Mutations in a minibinder against a trypanosomatid ribosome recycling factor domain

The target was a ribosome recycling factor domain-containing protein from Trypanosomatidae.

Target sequence: MGKTRDQRESREQLAQEAQVMVSEDFPEELEAIYAKTSEKANISAMKVLNMAKCLELLEVEVAGGHTVLLVKVAQVVKTGTTTIEITPNSASFGNAILQRVSRFDSALQVSKEGTKIRVVIPPITTARRDRTVAEVSNLISTFRQRVKQSRTKAVKVLQDAGLDDGVQQELTALVDSTANAFVEEKAAELELLSEEVMSMGIDESDVAAGR

Starting binder sequence: MSEEVRRVARELLENDPAFGRVRRAMAASFGGDLSSEAMEELIRLLRARGFTRREALRIANEEANRIFRALRRS

A model of the two together, with the target as the first chain:
């Protein structure tokens, strides 16, 4: 039994809209999910891999209400394995820098010593390195879960779209293959970040201090 | 995503001052209290230059990863 001309044209429009969702909107959503995950994972790893660089790149509000990079208004010098000294170019920046650095990471011990700001970094211990790897692993798990949720939502849209069964099945298979390939690729990239963290040197002095 | 799209995007990212400012903002925000505002601005700039939203998101993600790798090595 053929459909009326109007019903066939409506069904073809719904199929076209579903095709666009699968080929454009769904992959865009996956990229957005990855962007958030990747940013968080990189921030977590960077605090262990290069804290001094993290501090240099902080934005500090200076006189006149504008913001500048910390490295433009202070000298940042690593003075020991766990210490950084920040020397503001002007004493008037001191409190703004102190406040900004303190807000950046609560694990830092930040204090003013005259015109300088002293920052004590948590030592790179096995426990701290393992904690960072665990944080990245948790982010990967959350990423997998959010892609699965997005996949389920997309499949539900296809189920409710009034598509021919063959078209629905074909587009559902495309959603699944797209999600699976994306997760495999991006999780592997994030695991490389964990491997980089695991490859860095350990500060054995904290093991002794943990007495 | 085609090789020409990647080449054009690379040229803009490396040489255009507006992209330079946003890329520096991305680096500065990685440990901050802010959401990914710099990422969204990069996507907006790419969209304004004619990239599709899918292309812009992918290029922005790849650039963010490149920036983070450079920061880790510095």
């Amino acid at each position: 039994m053929g459909k009326t001309r109007d019903q066939r044209e409506s069904r073809e429009q719904l199929a076209q809209e579903a095709q666009v969702m699968v080929s454009e909107d769904f992959p865009e959503e996956l990229e957005a999910i990855y962007a958030k995950t990747s940013e968080k994972a990189n921030i977590s790893a960077m605090k262990v891999l290069n804290m001094a660089k993290c501090l240099e790149l902080l934005e500090v509000e200076v006189a006149g209400g504008h913001t500048v990079l910390l490295v433009k208004v202070a000298q940042v010098v690593k003075t020991g394995t766990t210490t950084i000294e920040i020397t503001p170019n002007s004493a008037s920046f001191g409190n703004a820098i102190l406040q900004r650095v303190s807000r950046f990471d609560s694990a830092l011990q930040v204090s003013k010593e005259g015109t300088k700001i002293r920052v004590v970094i948590p030592p790179i211990t096995t426990a701290r390195r393992d904690r960072t790897v665990a944080e990245v692993s948790n982010l990967i798990s959350t990423f997998r879960q959010r892609v699965k949720q997005s996949r389920t939502k997309a499949v539900k849209v296809l189920q409710d779209a009034g598509l021919d069964d063959g078209v629905q099945q074909e587009l559902t298979a495309l959603v699944d293959s797209t999600a699976n390939a994306f997760v495999e690729e991006k999780a592997a990239e994030l695991e490389l970040l964990s491997e980089e963290v695991m490859s860095m040197g350990i500060d054995e002095s904290d093991v002794a201090a943990g007495r | 995503m085609s090789e020409e799209v990647r080449r054009v995007a690379r040229e803009l990212l490396e040489n255009d001052p507006a992209f330079g400012r946003v890329r520096r903002a991305m680096a500065a925000s990685f440990g901050g209290d802010l959401s990914s505002e710099a990422m969204e601005e990069l996507i907006r700039l790419l969209r304004a230059r004619g990239f599709t939203r899918r292309e812009a998101l992918r290029i922005a993600n790849e650039e963010a990863n490149r920036i983070f790798r450079a920061l880790r090595r510095s």

All structures and outcomes described here are computed predictions, and none was measured in an experiment.

The first mutant combined R58Y and R72K, and the predicted change in binding was a large decrease. Both positions lay on the binder's fourth helix. R58 had rested against target E31 and formed a salt bridge with E185, while R72 had hydrogen-bonded to target N42, paired with E196 and laid its long side chain against M46, L49 and L193. The mutant could not be placed reliably on the target, so there were no new contacts to read, and the loss could not be assigned to either mutation. The starting design remained the running best.

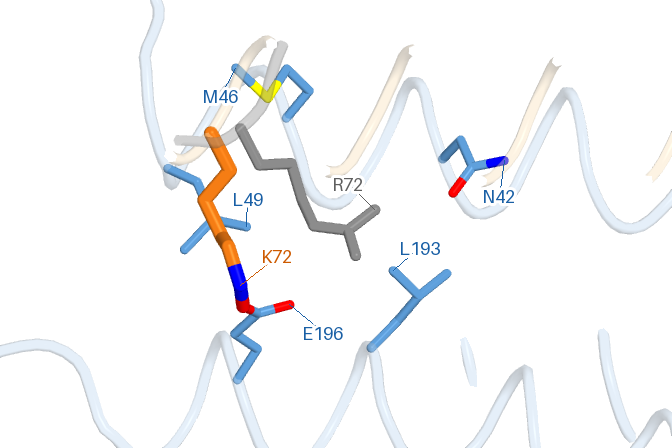
Binder mutation R72K beside target N42, M46, L49, L193 and E196, with the old side chain in gray, the new one in orange and the target's residues in blue. Each close-up shows one of several predicted models, with close polar atoms joined by dashes; the text counts only contacts that most of the models share.

What L57H did to predicted binding was improve it greatly. On the fourth helix, the binder's leucine had lain against two target glutamates, E28 and E31, and the histidine kept both neighbors. A polar ring able to donate hydrogen bonds probably suited this acidic surface better than plain hydrocarbon. Nearby, binder R53 traded its contact with target E28 for a salt bridge to D25, and farther off, binder F30 and L34 reached target N42 and E59, respectively. L57H was carried forward.

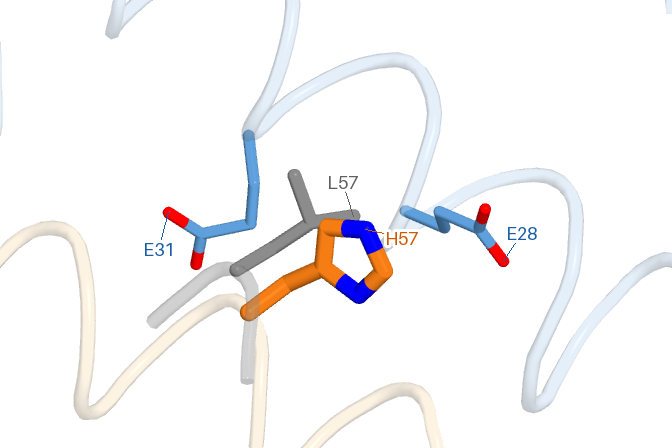
Binder mutation L57H with target E28 and E31.

F68A with R72K appeared to hurt predicted binding badly. In the running best, the ring of binder F68 had covered target E39 and N42, one helical turn from R72 and its network around target N42, M46 and E196. No dependable bound arrangement emerged for the mutant. Alanine would remove most of the packing surface, and lysine keeps arginine's charge without its reach or its broad hydrogen-bonding group. R72K had now featured in two large losses, though each time with a partner that could have been responsible. Neither mutation was kept.

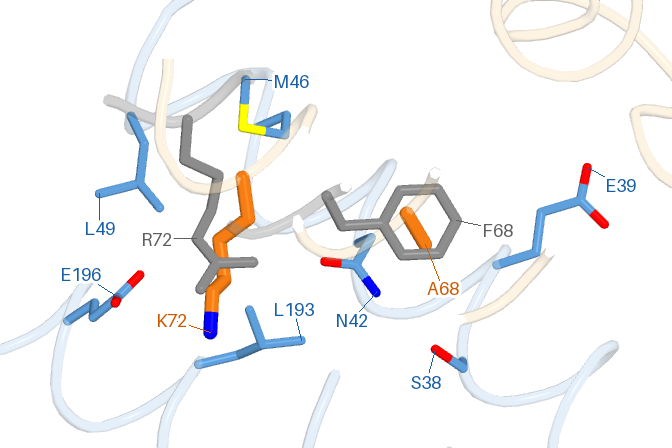
Binder mutations F68A and R72K with target residues including E39, N42, M46 and E196.

The G20Q mutant was predicted to bind about as tightly as the running best. Neither glycine nor glutamine at this position on the binder's second helix made a lasting contact with the target, which probably explained the indifference. Binder F30 lost its contact with target N42 at no evident cost. The glycine stayed.

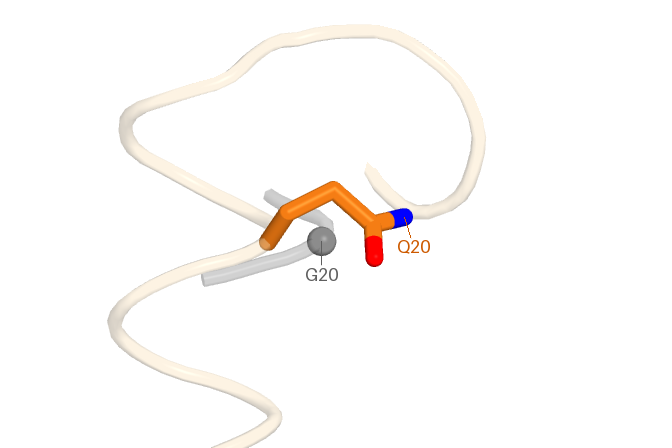
Binder mutation G20Q, with no target residue near enough to be drawn.

The binder with M39F and R54V was a stronger predicted hit than the running best. On the third helix, M39 had only grazed target A35, whereas the phenylalanine settled against it. On the fourth, R54 had touched target P27 and made a backbone hydrogen bond with E24, and the valine packed against both. Binder R53 and H57 gained contacts with target E28 and A32, respectively. Binder R58 lost both its salt bridge to target E185 and its unfavorable proximity to K186, and binder F30 left target N42. Closer nonpolar packing was a plausible reason for the gain, but the two mutations were not separated. Both joined L57H in the running best.

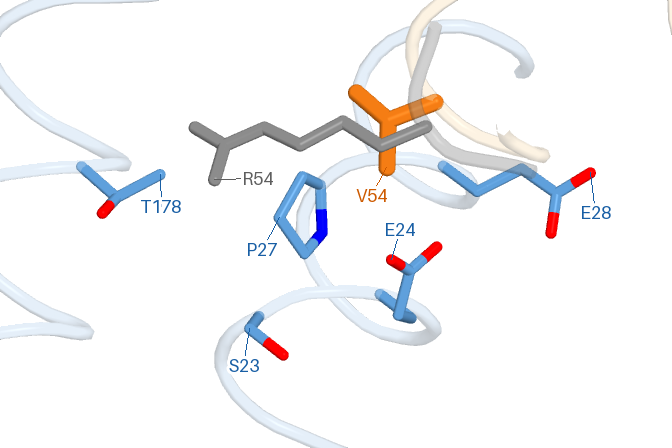
Binder mutation R54V with target S23, E24, P27, E28 and T178.

When D33Y and N61F were modeled together, the complex was severely destabilized. Binder D33, on the third helix, had no persistent target partner in the running best. N61, in the middle of the fourth helix, had hydrogen-bonded to both the backbone and the side chain of target E31 while fitting against Y34 and A35. Phenylalanine is much larger and cannot make those bonds, so N61F was the likelier culprit, although the mutant gave no trustworthy complex in which to check. Both mutations were dropped.

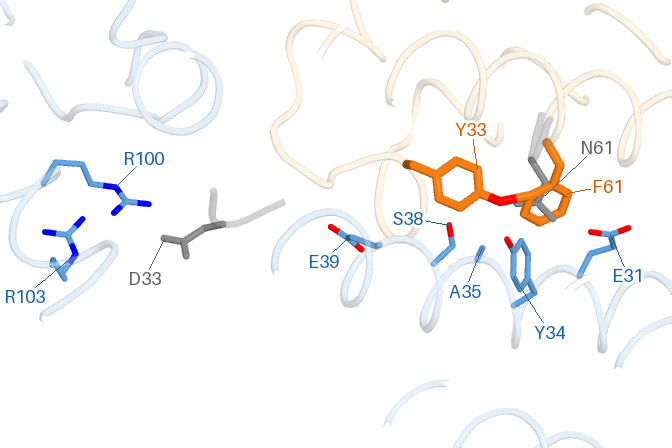
Binder mutations N61F and D33Y with target residues including E31, Y34, A35, R100 and R103.

For D33E with L34G, the predicted change in binding was essentially nil. The longer glutamate just brushed target E59, where the aspartate had held on to nothing, while the glycine gave up the contact that binder L34 had been making with target E39. Binder R58 returned to the neighborhood of target E185 and K186. Small gains and losses may have canceled, or neither mutation may have mattered much. The running best was unchanged.

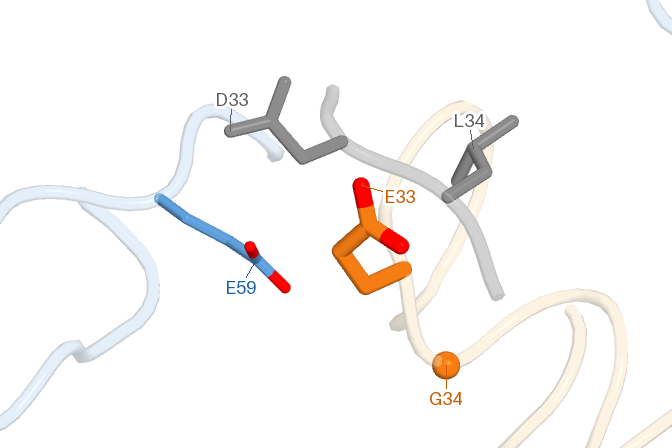
Binder mutations D33E and L34G near target E59, with the old binder superimposed on the new pose.

The effect of N61R with R72E was to reduce predicted binding sharply, leaving no convincing placement on the target. Arginine put a long, charged chain where the compact asparagine had bonded to target E31. Glutamate reversed the charge of the binder residue that had paired with target E196, presumably turning attraction into repulsion. Either might have been enough, and neither was retained.

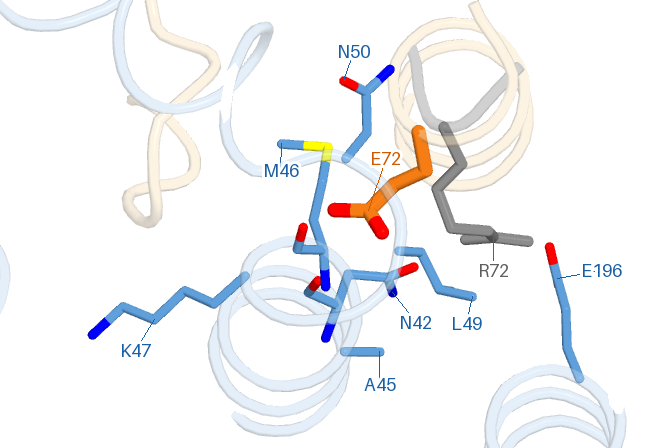
Binder mutation R72E, superimposed on the earlier design's pose, with target residues including N42, M46, L49 and E196.

F39E with R53P looked very damaging to predicted binding. Binder F39 had rested on target A35, and binder R53 had formed salt bridges with target D25 and E28. The mutant's position was too uncertain to yield contacts. On chemical grounds, the pair removed a positive charge and added a negative one opposite an acidic surface, and proline might also have disturbed the fourth helix. Their separate costs were unknown, and the running best stood.

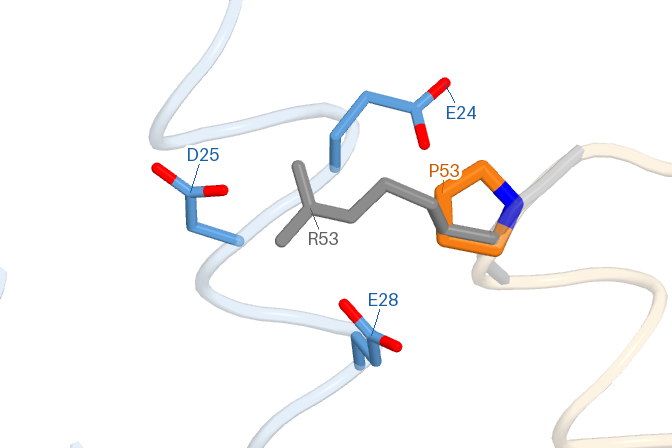
Binder mutation R53P, superimposed on the earlier design's pose, with target E24, D25 and E28.

The N61H mutant was predicted to bind far more loosely than the running best. Histidine preserved both hydrogen bonds to target E31 and the contact with A35, but it leaned on E31 in place of Y34. Around it, binder N65 lost its hydrogen bond to target Y34, binder H57 lost target A32, and binder R58 exchanged its salt bridge with target E31 for one with E185, close to the like charge of K186. A new backbone hydrogen bond between binder L34 and target E39 did not make up the difference. This single mutation suggested that hydrogen bonding was not enough at position 61 and that small size mattered too, consistent with the phenylalanine and arginine mutants. The asparagine stayed.

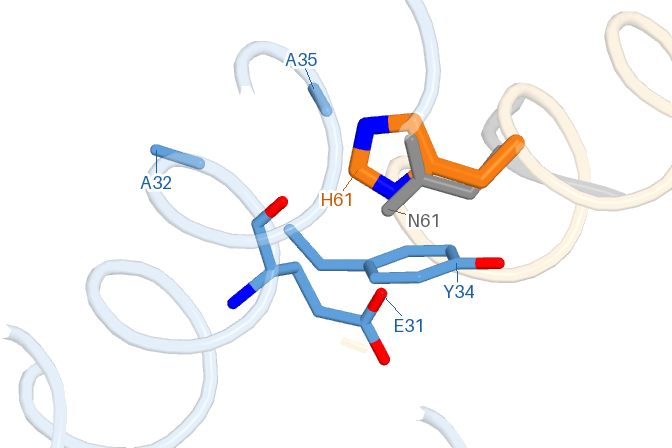
Binder mutation N61H with target E31, A32, Y34 and A35.

With A28L and L71V, the binder was comparable to the running best in predicted strength. On the second helix, leucine touched target L69 just as alanine had. Near the end of the fourth, valine kept target M46 and K53 but lost the contact with target L57 and the backbone hydrogen bond to N50. Among the other shifts, binder V54 gained target E28 and binder R72 lost target L49. Both sites seemed to tolerate a change in size, at least in combination, and neither mutation was adopted.

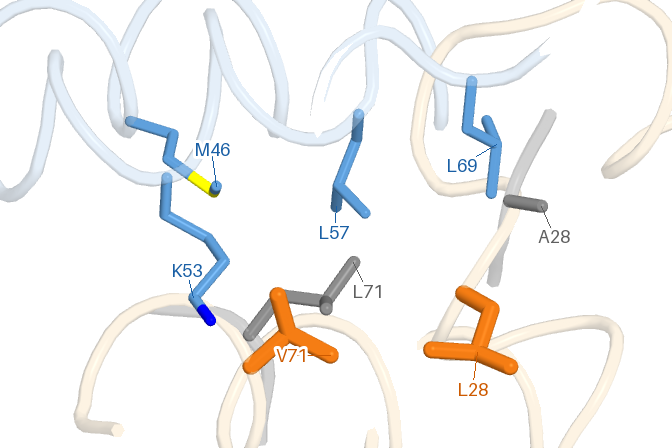
Binder mutations L71V and A28L with target M46, K53, L57 and L69.

Modeling G31L with N65L left the stability of the complex about the same. Binder G31, in the loop before the third helix, had scarcely reached target L58 and F104, whereas leucine packed against both and against I43 and C54. On the fourth helix, N65L replaced hydrogen bonds to target Y34 and S38 with simple packing on Y34, and binder N61 lost its own contact with that tyrosine. The added hydrophobic contact may have offset the lost polar bonds, but neither mutation was tried alone. Neither was carried forward.

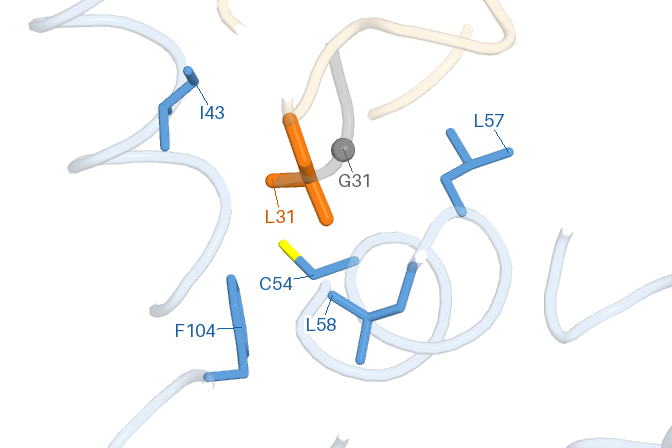
Binder mutation G31L with target I43, C54, L57, L58 and F104.

For R58H with R72W, the predicted change in binding was a decrease. Histidine stayed against target E31, with a hydrogen bond in place of the salt bridge. Tryptophan covered target M46, L49, L193 and E196 and added a backbone hydrogen bond to N50, but it lacked arginine's bond to N42 and its charge pairing with E196. Binder N65 also lost its hydrogen bond to target S38. Packing was largely preserved, so the missing polar interactions were the likely cost, though it could not be divided between the sites. Both arginines stayed.

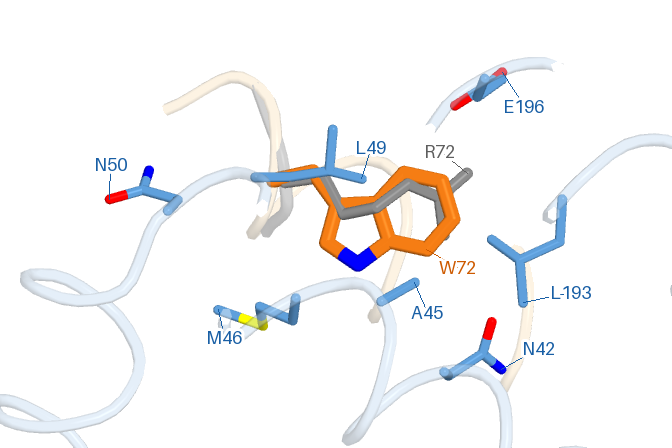
Binder mutation R72W with target residues including N42, M46, L49, N50, L193 and E196.

What D33E and L71Q did to predicted binding was improve it. Where the aspartate had been idle, binder E33 packed against target T67, hydrogen-bonded to it and made a backbone hydrogen bond with E59. Binder Q71 kept the leucine's contacts with target M46, L57 and N50 but let go of K53. The binder's loop also engaged, with S29 bonding to target E59 and G31 making a backbone hydrogen bond with target E39. A closer fit along the target's strands probably contributed. D33E had brought no gain alongside L34G, so the benefit may have required L34 or come from L71Q. Both mutations entered the running best.

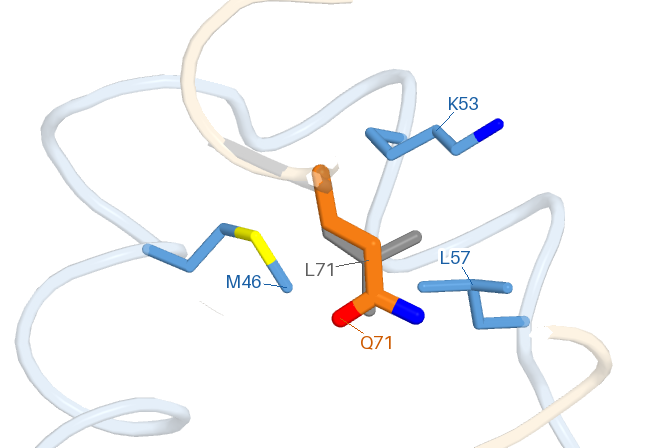
Binder mutation L71Q with target M46, K53 and L57.

L34K with R72L appeared to hurt predicted binding. In the running best, binder L34 lay across target E59, T67, V68 and L69 and made a backbone hydrogen bond with E59, whereas lysine only skimmed E59 and T67. Binder S29 and F30 also lost target E59 and C54, respectively. Leucine at position 72 contacted target M46, L49 and N50 but gave up N42, L193 and E196. New contacts from binder N65, F68 and S74 did not compensate. Both sites had lost interactions, so either could have accounted for the decline, and neither mutation was kept.

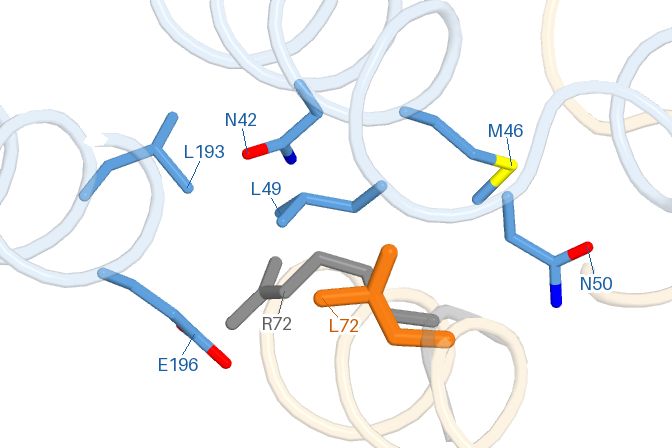
Binder mutation R72L with target N42, M46, L49, N50, L193 and E196.

The best design overall carried D33E, M39F, R54V, L57H and L71Q. It was predicted to bind far better than the start, and its interface was modeled with confidence.

Final binder sequence: MSEEVRRVARELLENDPAFGRVRRAMAASFGGELSSEAFEELIRLLRARGFTRVEAHRIANEEANRIFRAQRRS

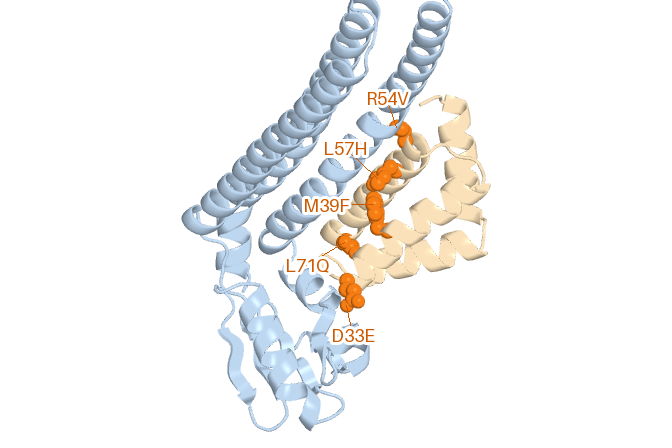
The whole final complex, with the target in pale blue, the binder in pale orange and the side chains that differ from the start as orange spheres.

The predictions favored a binder whose fourth helix met the target's acidic stretch, from E24 to E31, with polar and basic side chains: histidine rather than leucine at 57, the only gain traced to a single mutation, flanked by arginines at 53 and 58. Farther along the binder, they favored a compact asparagine at 61 against target E31, Y34 and A35, and an arginine at 72 that could pack on target M46 while reaching N42 and E196. Every mutant lacking R72 fared worse, although each carried a second mutation. Nonpolar packing came from binder F30, F39, V54 and F68, and the best design met the target's strands with E33 and a hydrophobic L34. Binder positions 20, 28 and 71 appeared more forgiving. On these predictions, the things to avoid were a larger side chain at 61 and, less certainly, loss of the arginine at 72 or the ring at 68, proline at 53, and new negative charge facing the target's acidic helices.